An arginine stood out on one strand of the target, a type II toxin-antitoxin RelE/ParE family toxin from Flavobacteriales, bringing a positive charge to a site that mixed polar and hydrophobic residues. The binder was a helical miniprotein of 67 residues. All structures and binding effects described here were computed, and it would take experiments to confirm them.

Target sequence: MDEVKIIWTNIAIAQRNKVFDYWNDRNKSTTYSKKINIAIYEKIDILKTNPLAGNCGDLKPFRILYLGNFSLVYRYSESVIYIIAFWDNRQNPSKLKKTLGL

Starting binder, the first parent: QKYWFDLTEEEQEELQSEMVREHLAAARRLAKSGDEDDRAFARFLLRQFRKDPEARERFLRFLRELQ

Here is the predicted structure of the unmutated complex.
Amino acid sequence: MDEVKIIWTNIAIAQRNKVFDYWNDRNKSTTYSKKINIAIYEKIDILKTNPLAGNCGDLKPFRILYLGNFSLVYRYSESVIYIIAFWDNRQNPSKLKKTLGL
Amino acid sequence: QKYWFDLTEEEQEELQSEMVREHLAAARRLAKSGDEDDRAFARFLLRQFRKDPEARERFLRFLRELQ
């Protein structure tokens, strides 16, 4: 069985790195960002074995996995998981749908 | 595992360039798919790319280096 490949879009990378930068500066410590990063890779590991684990809801064709105050928005196609957003859940939900063109 | 923010500026730049390259390669592959849903997703990926000027600039540098 072939491995599932993970591809991050440039927007998802920027969103994640902004969150890391914000909390590193605010806390004067990388501890929280490391915890977030660990949670991200734990969710990615779940997706590698169960790509359809995320909820579709009204985000079709995209799926969402929750990780505390954040979410991974992704699409699975042809053994590739495309991470298309790393989202701060405290933002207006309408903003996420608009960002995704929904 | 090394964290993004533990990397040197040069290491971060190299990693970002690789991620942009993978993003573009994926969009090109999906654009050639016989499945319209894949082609639509390729167009979505390219729109996401255009929303980040830094990623777009890395792409243009990459193209210049291939010439």

The first mutant changed phenylalanine 41 to leucine in the binder's second helix. The parent had no reliable binding pose, so its contacts were unknown. The mutant scored about level with it, remained just as hard to place, and was set aside.

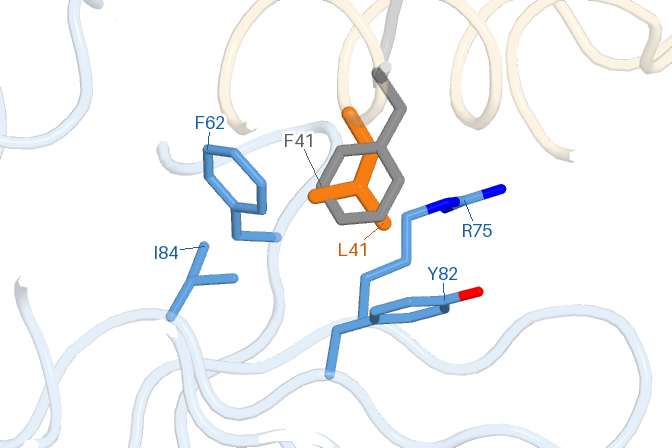
Binder phenylalanine 41 (gray, the old side chain) to leucine (orange, the new one), with target Phe62, Arg75, Tyr82 and Ile84 in blue. Each close-up shows one of several predicted models, with close polar atoms joined by dashes; the text counts only contacts that most of the models share.

In the same helix, aspartate 37 to tryptophan exchanged a charge with no known partner for a large aromatic ring. This mutant was expected to be a weaker binder, and there was no dependable pose to explain why.

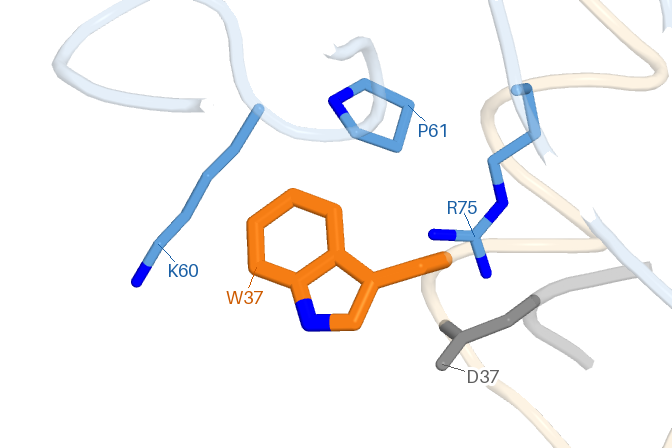
Aspartate 37 to tryptophan, with target Lys60, Pro61 and Arg75.

Phenylalanine 49 to leucine, in helix 2, was paired with aspartate 52 to alanine in the following loop. Neither old residue had assignable contacts. The double mutant scored much like the parent, and its placement stayed uncertain.

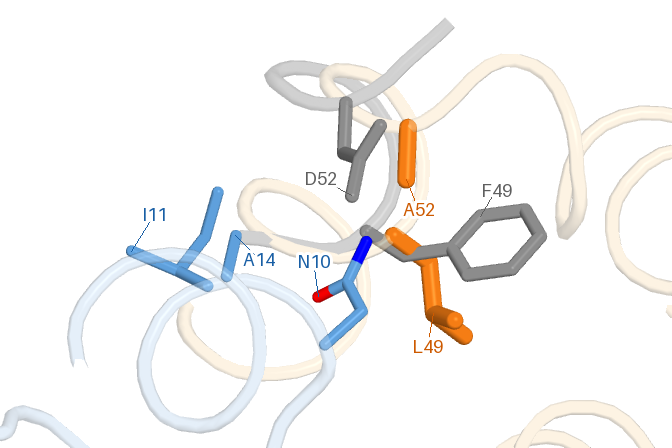
Phenylalanine 49 to leucine and aspartate 52 to alanine, with target Asn10, Ile11 and Ala14.

Aspartate 37 to glutamine removed the charge while keeping a polar side chain. Predicted binding hardly moved. No clear pose emerged, and the starting design remained the parent.

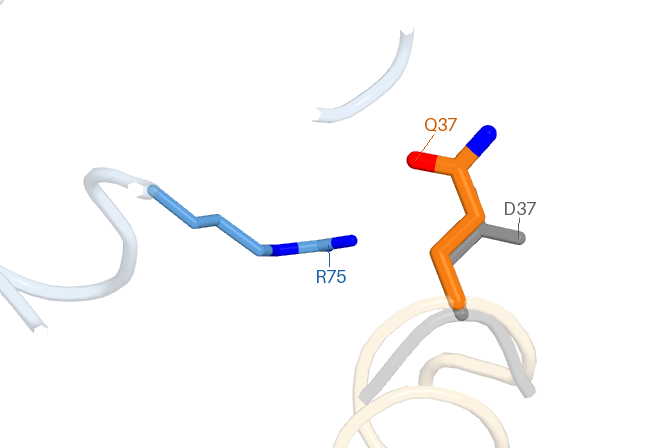
Aspartate 37 to glutamine, with target Arg75.

Phenylalanine 5 to tryptophan, in the N-terminal loop, was combined with phenylalanine 41 to leucine, again without known prior contacts. This mutant scored above the parent and replaced it. In the pose that now emerged, Trp5 lay against target Phe20, Asn24, Thr30, Ser33 and Lys34, while Leu41 met target Phe62, Arg75, Tyr82 and Ile84. Since Leu41 alone had changed little, the broader tryptophan ring probably supplied an anchor, although it may have needed the leucine too.

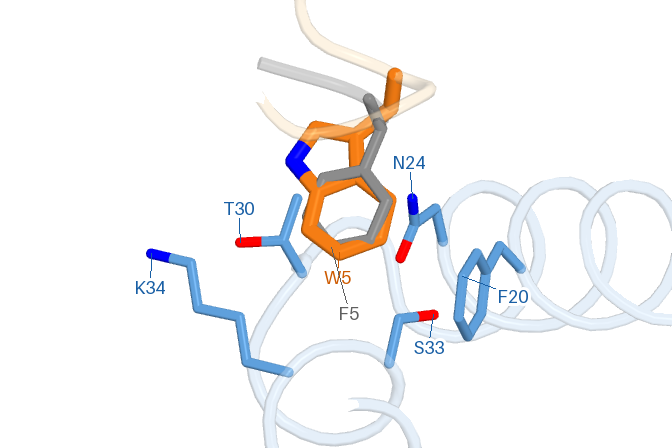
Phenylalanine 5 to tryptophan, with target Phe20, Asn24, Thr30, Ser33 and Lys34.

Aspartate 38 to serine altered a helix 2 residue that formed a salt bridge with target Arg75 and a hydrogen bond with target Ser77. The mutant scored below the parent and could no longer be placed reliably. A short, neutral serine presumably could not substitute for the charge pairing.

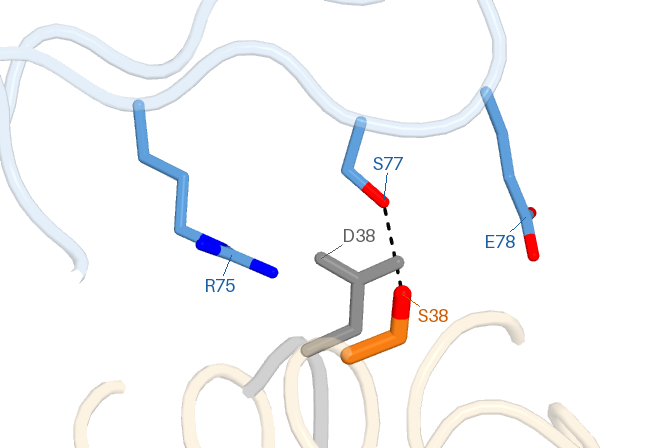
Aspartate 38 to serine, with target Arg75, Ser77 and Glu78.

Leucine 41 to tyrosine enlarged the side chain nestled among target Phe62, Arg75, Tyr82 and Ile84. Weaker binding was expected, and the pose became uncertain. The rigid ring and its hydroxyl may have fitted this largely hydrophobic patch poorly.

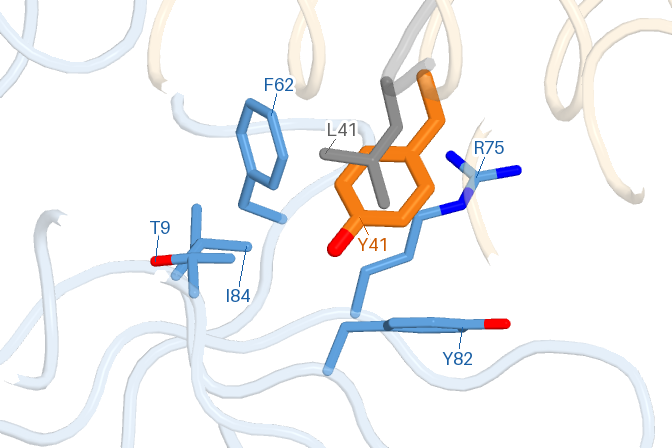
Leucine 41 to tyrosine, with target Thr9, Phe62, Arg75, Tyr82 and Ile84.

In the N-terminal loop, tyrosine 3 to leucine replaced a ring that rested against target Lys34. The result scored below the parent and lacked a well-defined pose. A flat aromatic face may have covered the lysine's long side chain better than a branched leucine could.

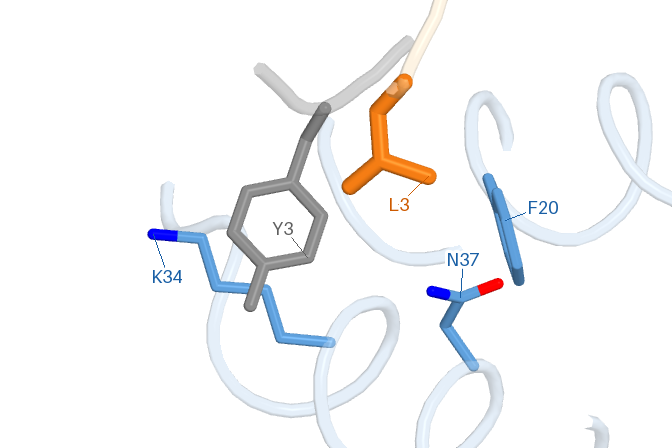
Tyrosine 3 to leucine, with target Phe20, Lys34 and Asn37.

Histidine 23 to asparagine changed a helix 1 residue that touched target Thr9 and Asn10 and hydrogen-bonded to the Asn10 backbone. The mutant scored far above the parent and was carried forward. Asn23 stayed against Thr9 and bonded to the backbones of both Trp8 and Asn10 on the target. Its compact amide, able to donate and accept hydrogen bonds, probably matched this stretch of backbone better. Elsewhere, binder Met19 reached target Trp8, binder Glu22 formed a salt bridge with target Lys5, and binder Phe44 met target Thr9. Binder Ala26 and Leu41 eased away from target Tyr82 and Phe62, respectively.

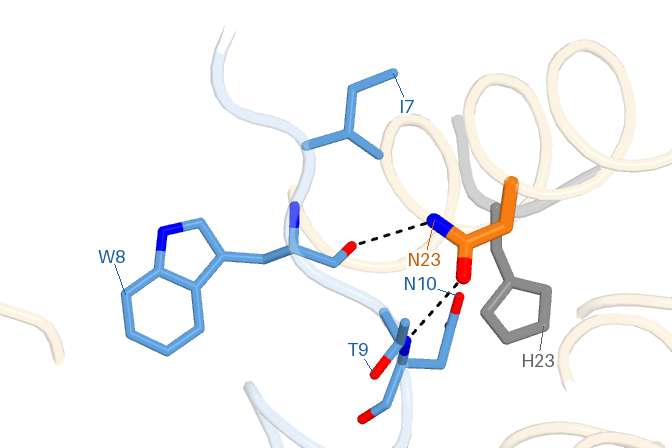
Histidine 23 to asparagine, with target Ile7, Trp8, Thr9 and Asn10.

Serine 17 to methionine fell at a helix 1 position with no lasting target contact. This mutant was expected to be a much stronger binder and became the parent. Met17 made no consistent contact either, so the interface did not explain the gain. Methionine's greater preference for helices may have steadied the fold.

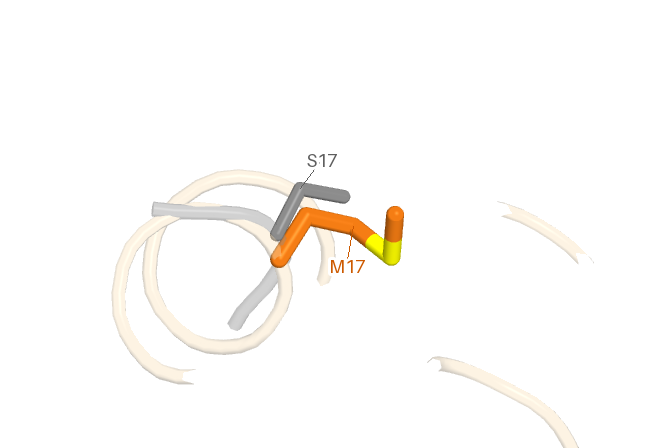
Serine 17 to methionine, with no target residue near enough to draw.

Aspartate 35 to serine removed a carboxylate that paired with target Arg75 from the loop between helices 1 and 2. The mutant scored about the same and was not kept. Ser35 only grazed the arginine, but binder Asp37 formed a salt bridge with it instead, which may have offset the loss.

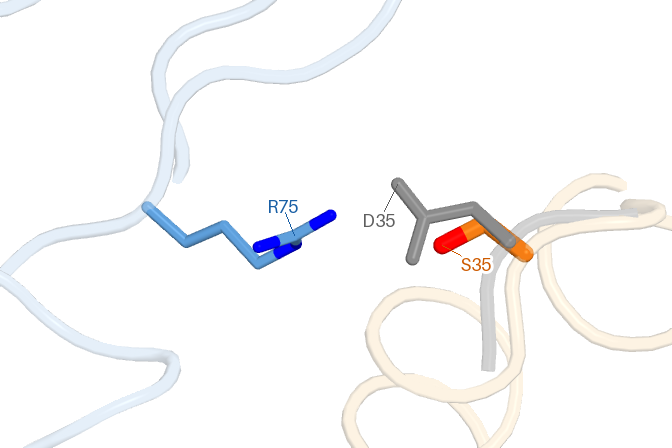
Aspartate 35 to serine, with target Arg75.

Phenylalanine 62 to tyrosine added a hydroxyl in the binder's third helix, where the ring had no persistent target contact. Expected binding was essentially unchanged, so the parent stayed. The tyrosine did not engage the target either, which probably explained the indifference.

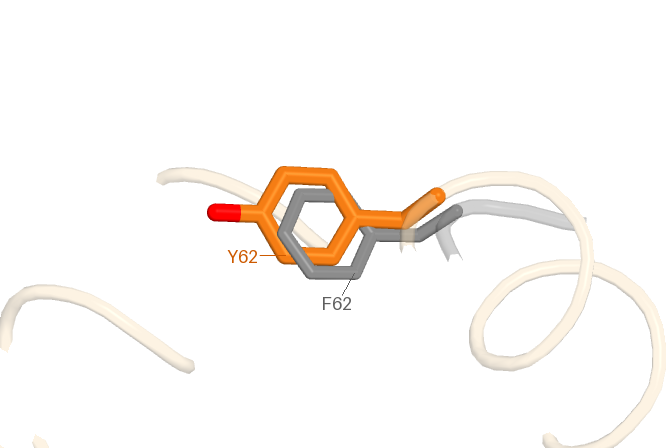
Binder phenylalanine 62 to tyrosine, with no target residue near enough to draw.

Aspartate 35 to histidine put a ring in place of the loop's partner for target Arg75. This mutant scored on a par with the parent and was dropped. His35 held no regular contact with the target, suggesting that the salt bridge from this position was dispensable.

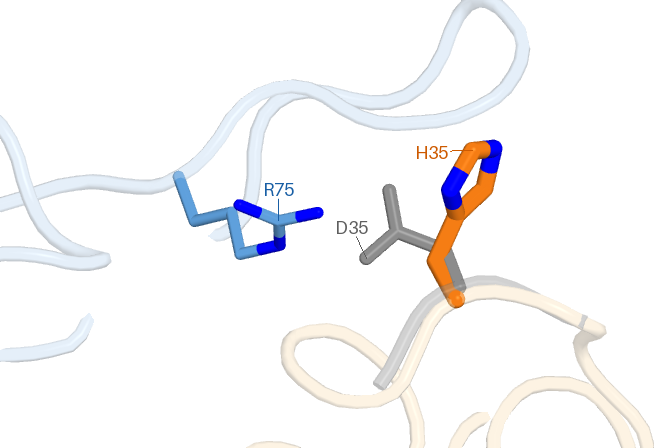
Aspartate 35 to histidine, with target Arg75.

Leucine 45 to tyrosine enlarged a helix 2 residue lying against target Thr9. The mutant was expected to be a weaker binder. Tyr45 retained Thr9 and reached target Tyr82, while binder Ala26 met target Ile7. The added contacts did not account for the decline, though crowding was one possibility.

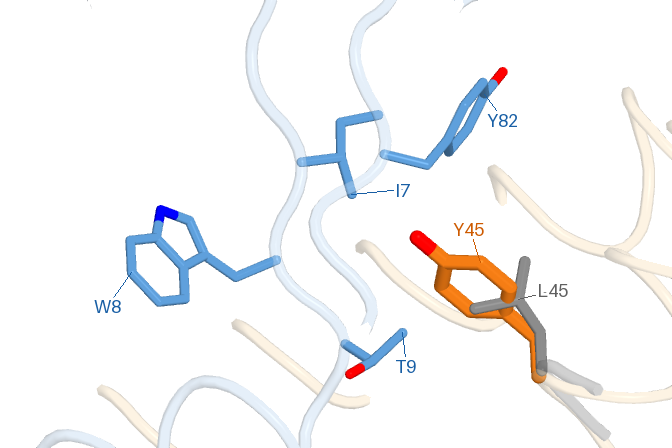
Leucine 45 to tyrosine, with target Ile7, Trp8, Thr9 and Tyr82.

Alanine 26 to valine added bulk where helix 1 lightly brushed target Ile7 and Tyr82. It scored below the parent. Val26 pressed against both residues, and binder Asp37 gained a salt bridge with target Arg75, but binder Glu22, Leu41 and Phe44 lost their respective contacts with target Ile7, Arg75 and Thr9. The branched side chain probably nudged the helices out of position.

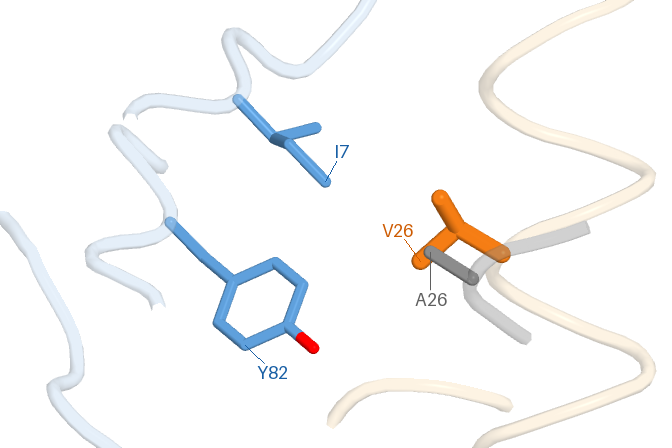
Alanine 26 to valine, with target Ile7 and Tyr82.

Valine 20 to phenylalanine introduced a ring at a helix 1 position that just skimmed target Asn10. The prediction was for a weaker binder. Contact with Asn10 remained marginal, offering no clear reason for the drop.

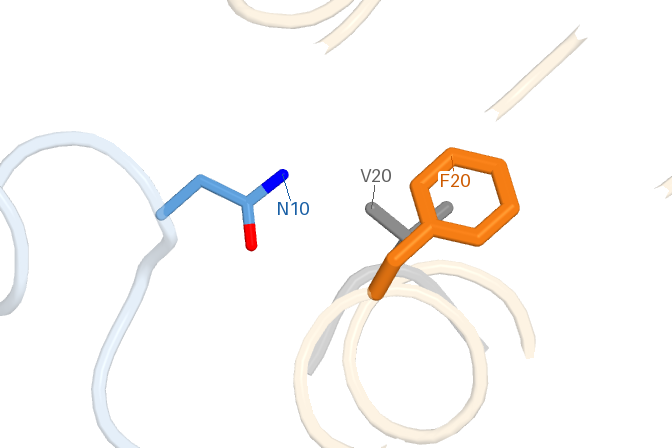
Binder valine 20 to phenylalanine, with target Asn10.

Methionine 19 to valine shortened a helix 1 side chain that leaned on target Asn10. The mutant scored above the parent and took its place. Val19 contacted target Ile13 as well as Asn10, and its compact, less flexible shape may have fitted this helical surface more closely.

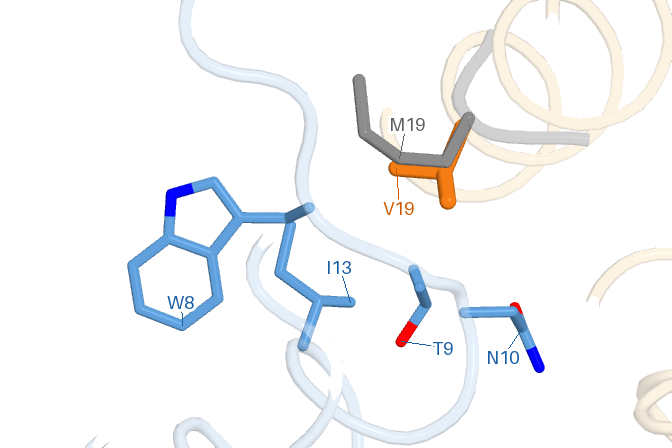
Methionine 19 to valine, with target Trp8, Thr9, Asn10 and Ile13.

That mutant was the best design overall and was expected to be a far stronger binder than the starting design. Its retained substitutions were phenylalanine 5 to tryptophan, serine 17 to methionine, methionine 19 to valine, histidine 23 to asparagine and phenylalanine 41 to leucine.

Final binder: QKYWWDLTEEEQEELQMEVVRENLAAARRLAKSGDEDDRALARFLLRQFRKDPEARERFLRFLRELQ

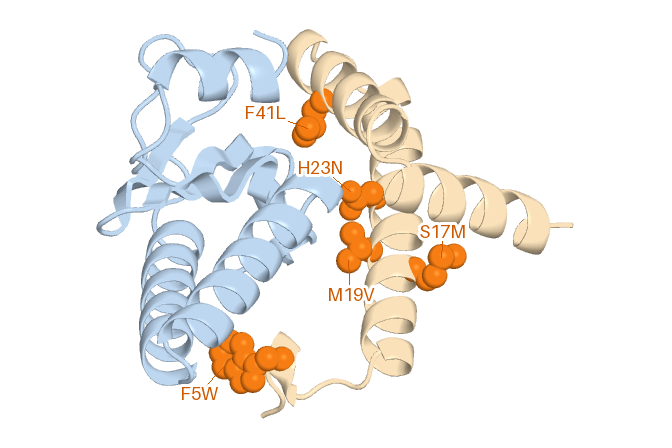
The whole final complex, with the target in pale blue, the binder in pale orange and the side chains that differed from the start as orange spheres.

The predictions favored a binder that engaged three parts of this target. Along the target's helices, they favored aromatic binder residues, with Trp5 on the patch around target Phe20 and Tyr3 against target Lys34. At the backbone of target Trp8 and Asn10, they preferred the small amide of Asn23, with a compact hydrophobic Val19 nearby on target Ile13. Across the target's strands, they favored an acidic Asp38 for target Arg75 and Ser77, and an aliphatic Leu41 for target Tyr82 and Ile84. Binder Trp4, Phe44 and Gln48 also contributed to the modelled interface but were never varied, while Met17 was strongly preferred to serine without any steady contact.

Binder positions 35 and 62 tolerated the substitutions tried. The predictions argued against giving up the ring at binder position 3 or the charge at 38, and against larger side chains at 20, 26 and 45, tryptophan at 37 or tyrosine at 41, even where the extra bulk made new contacts.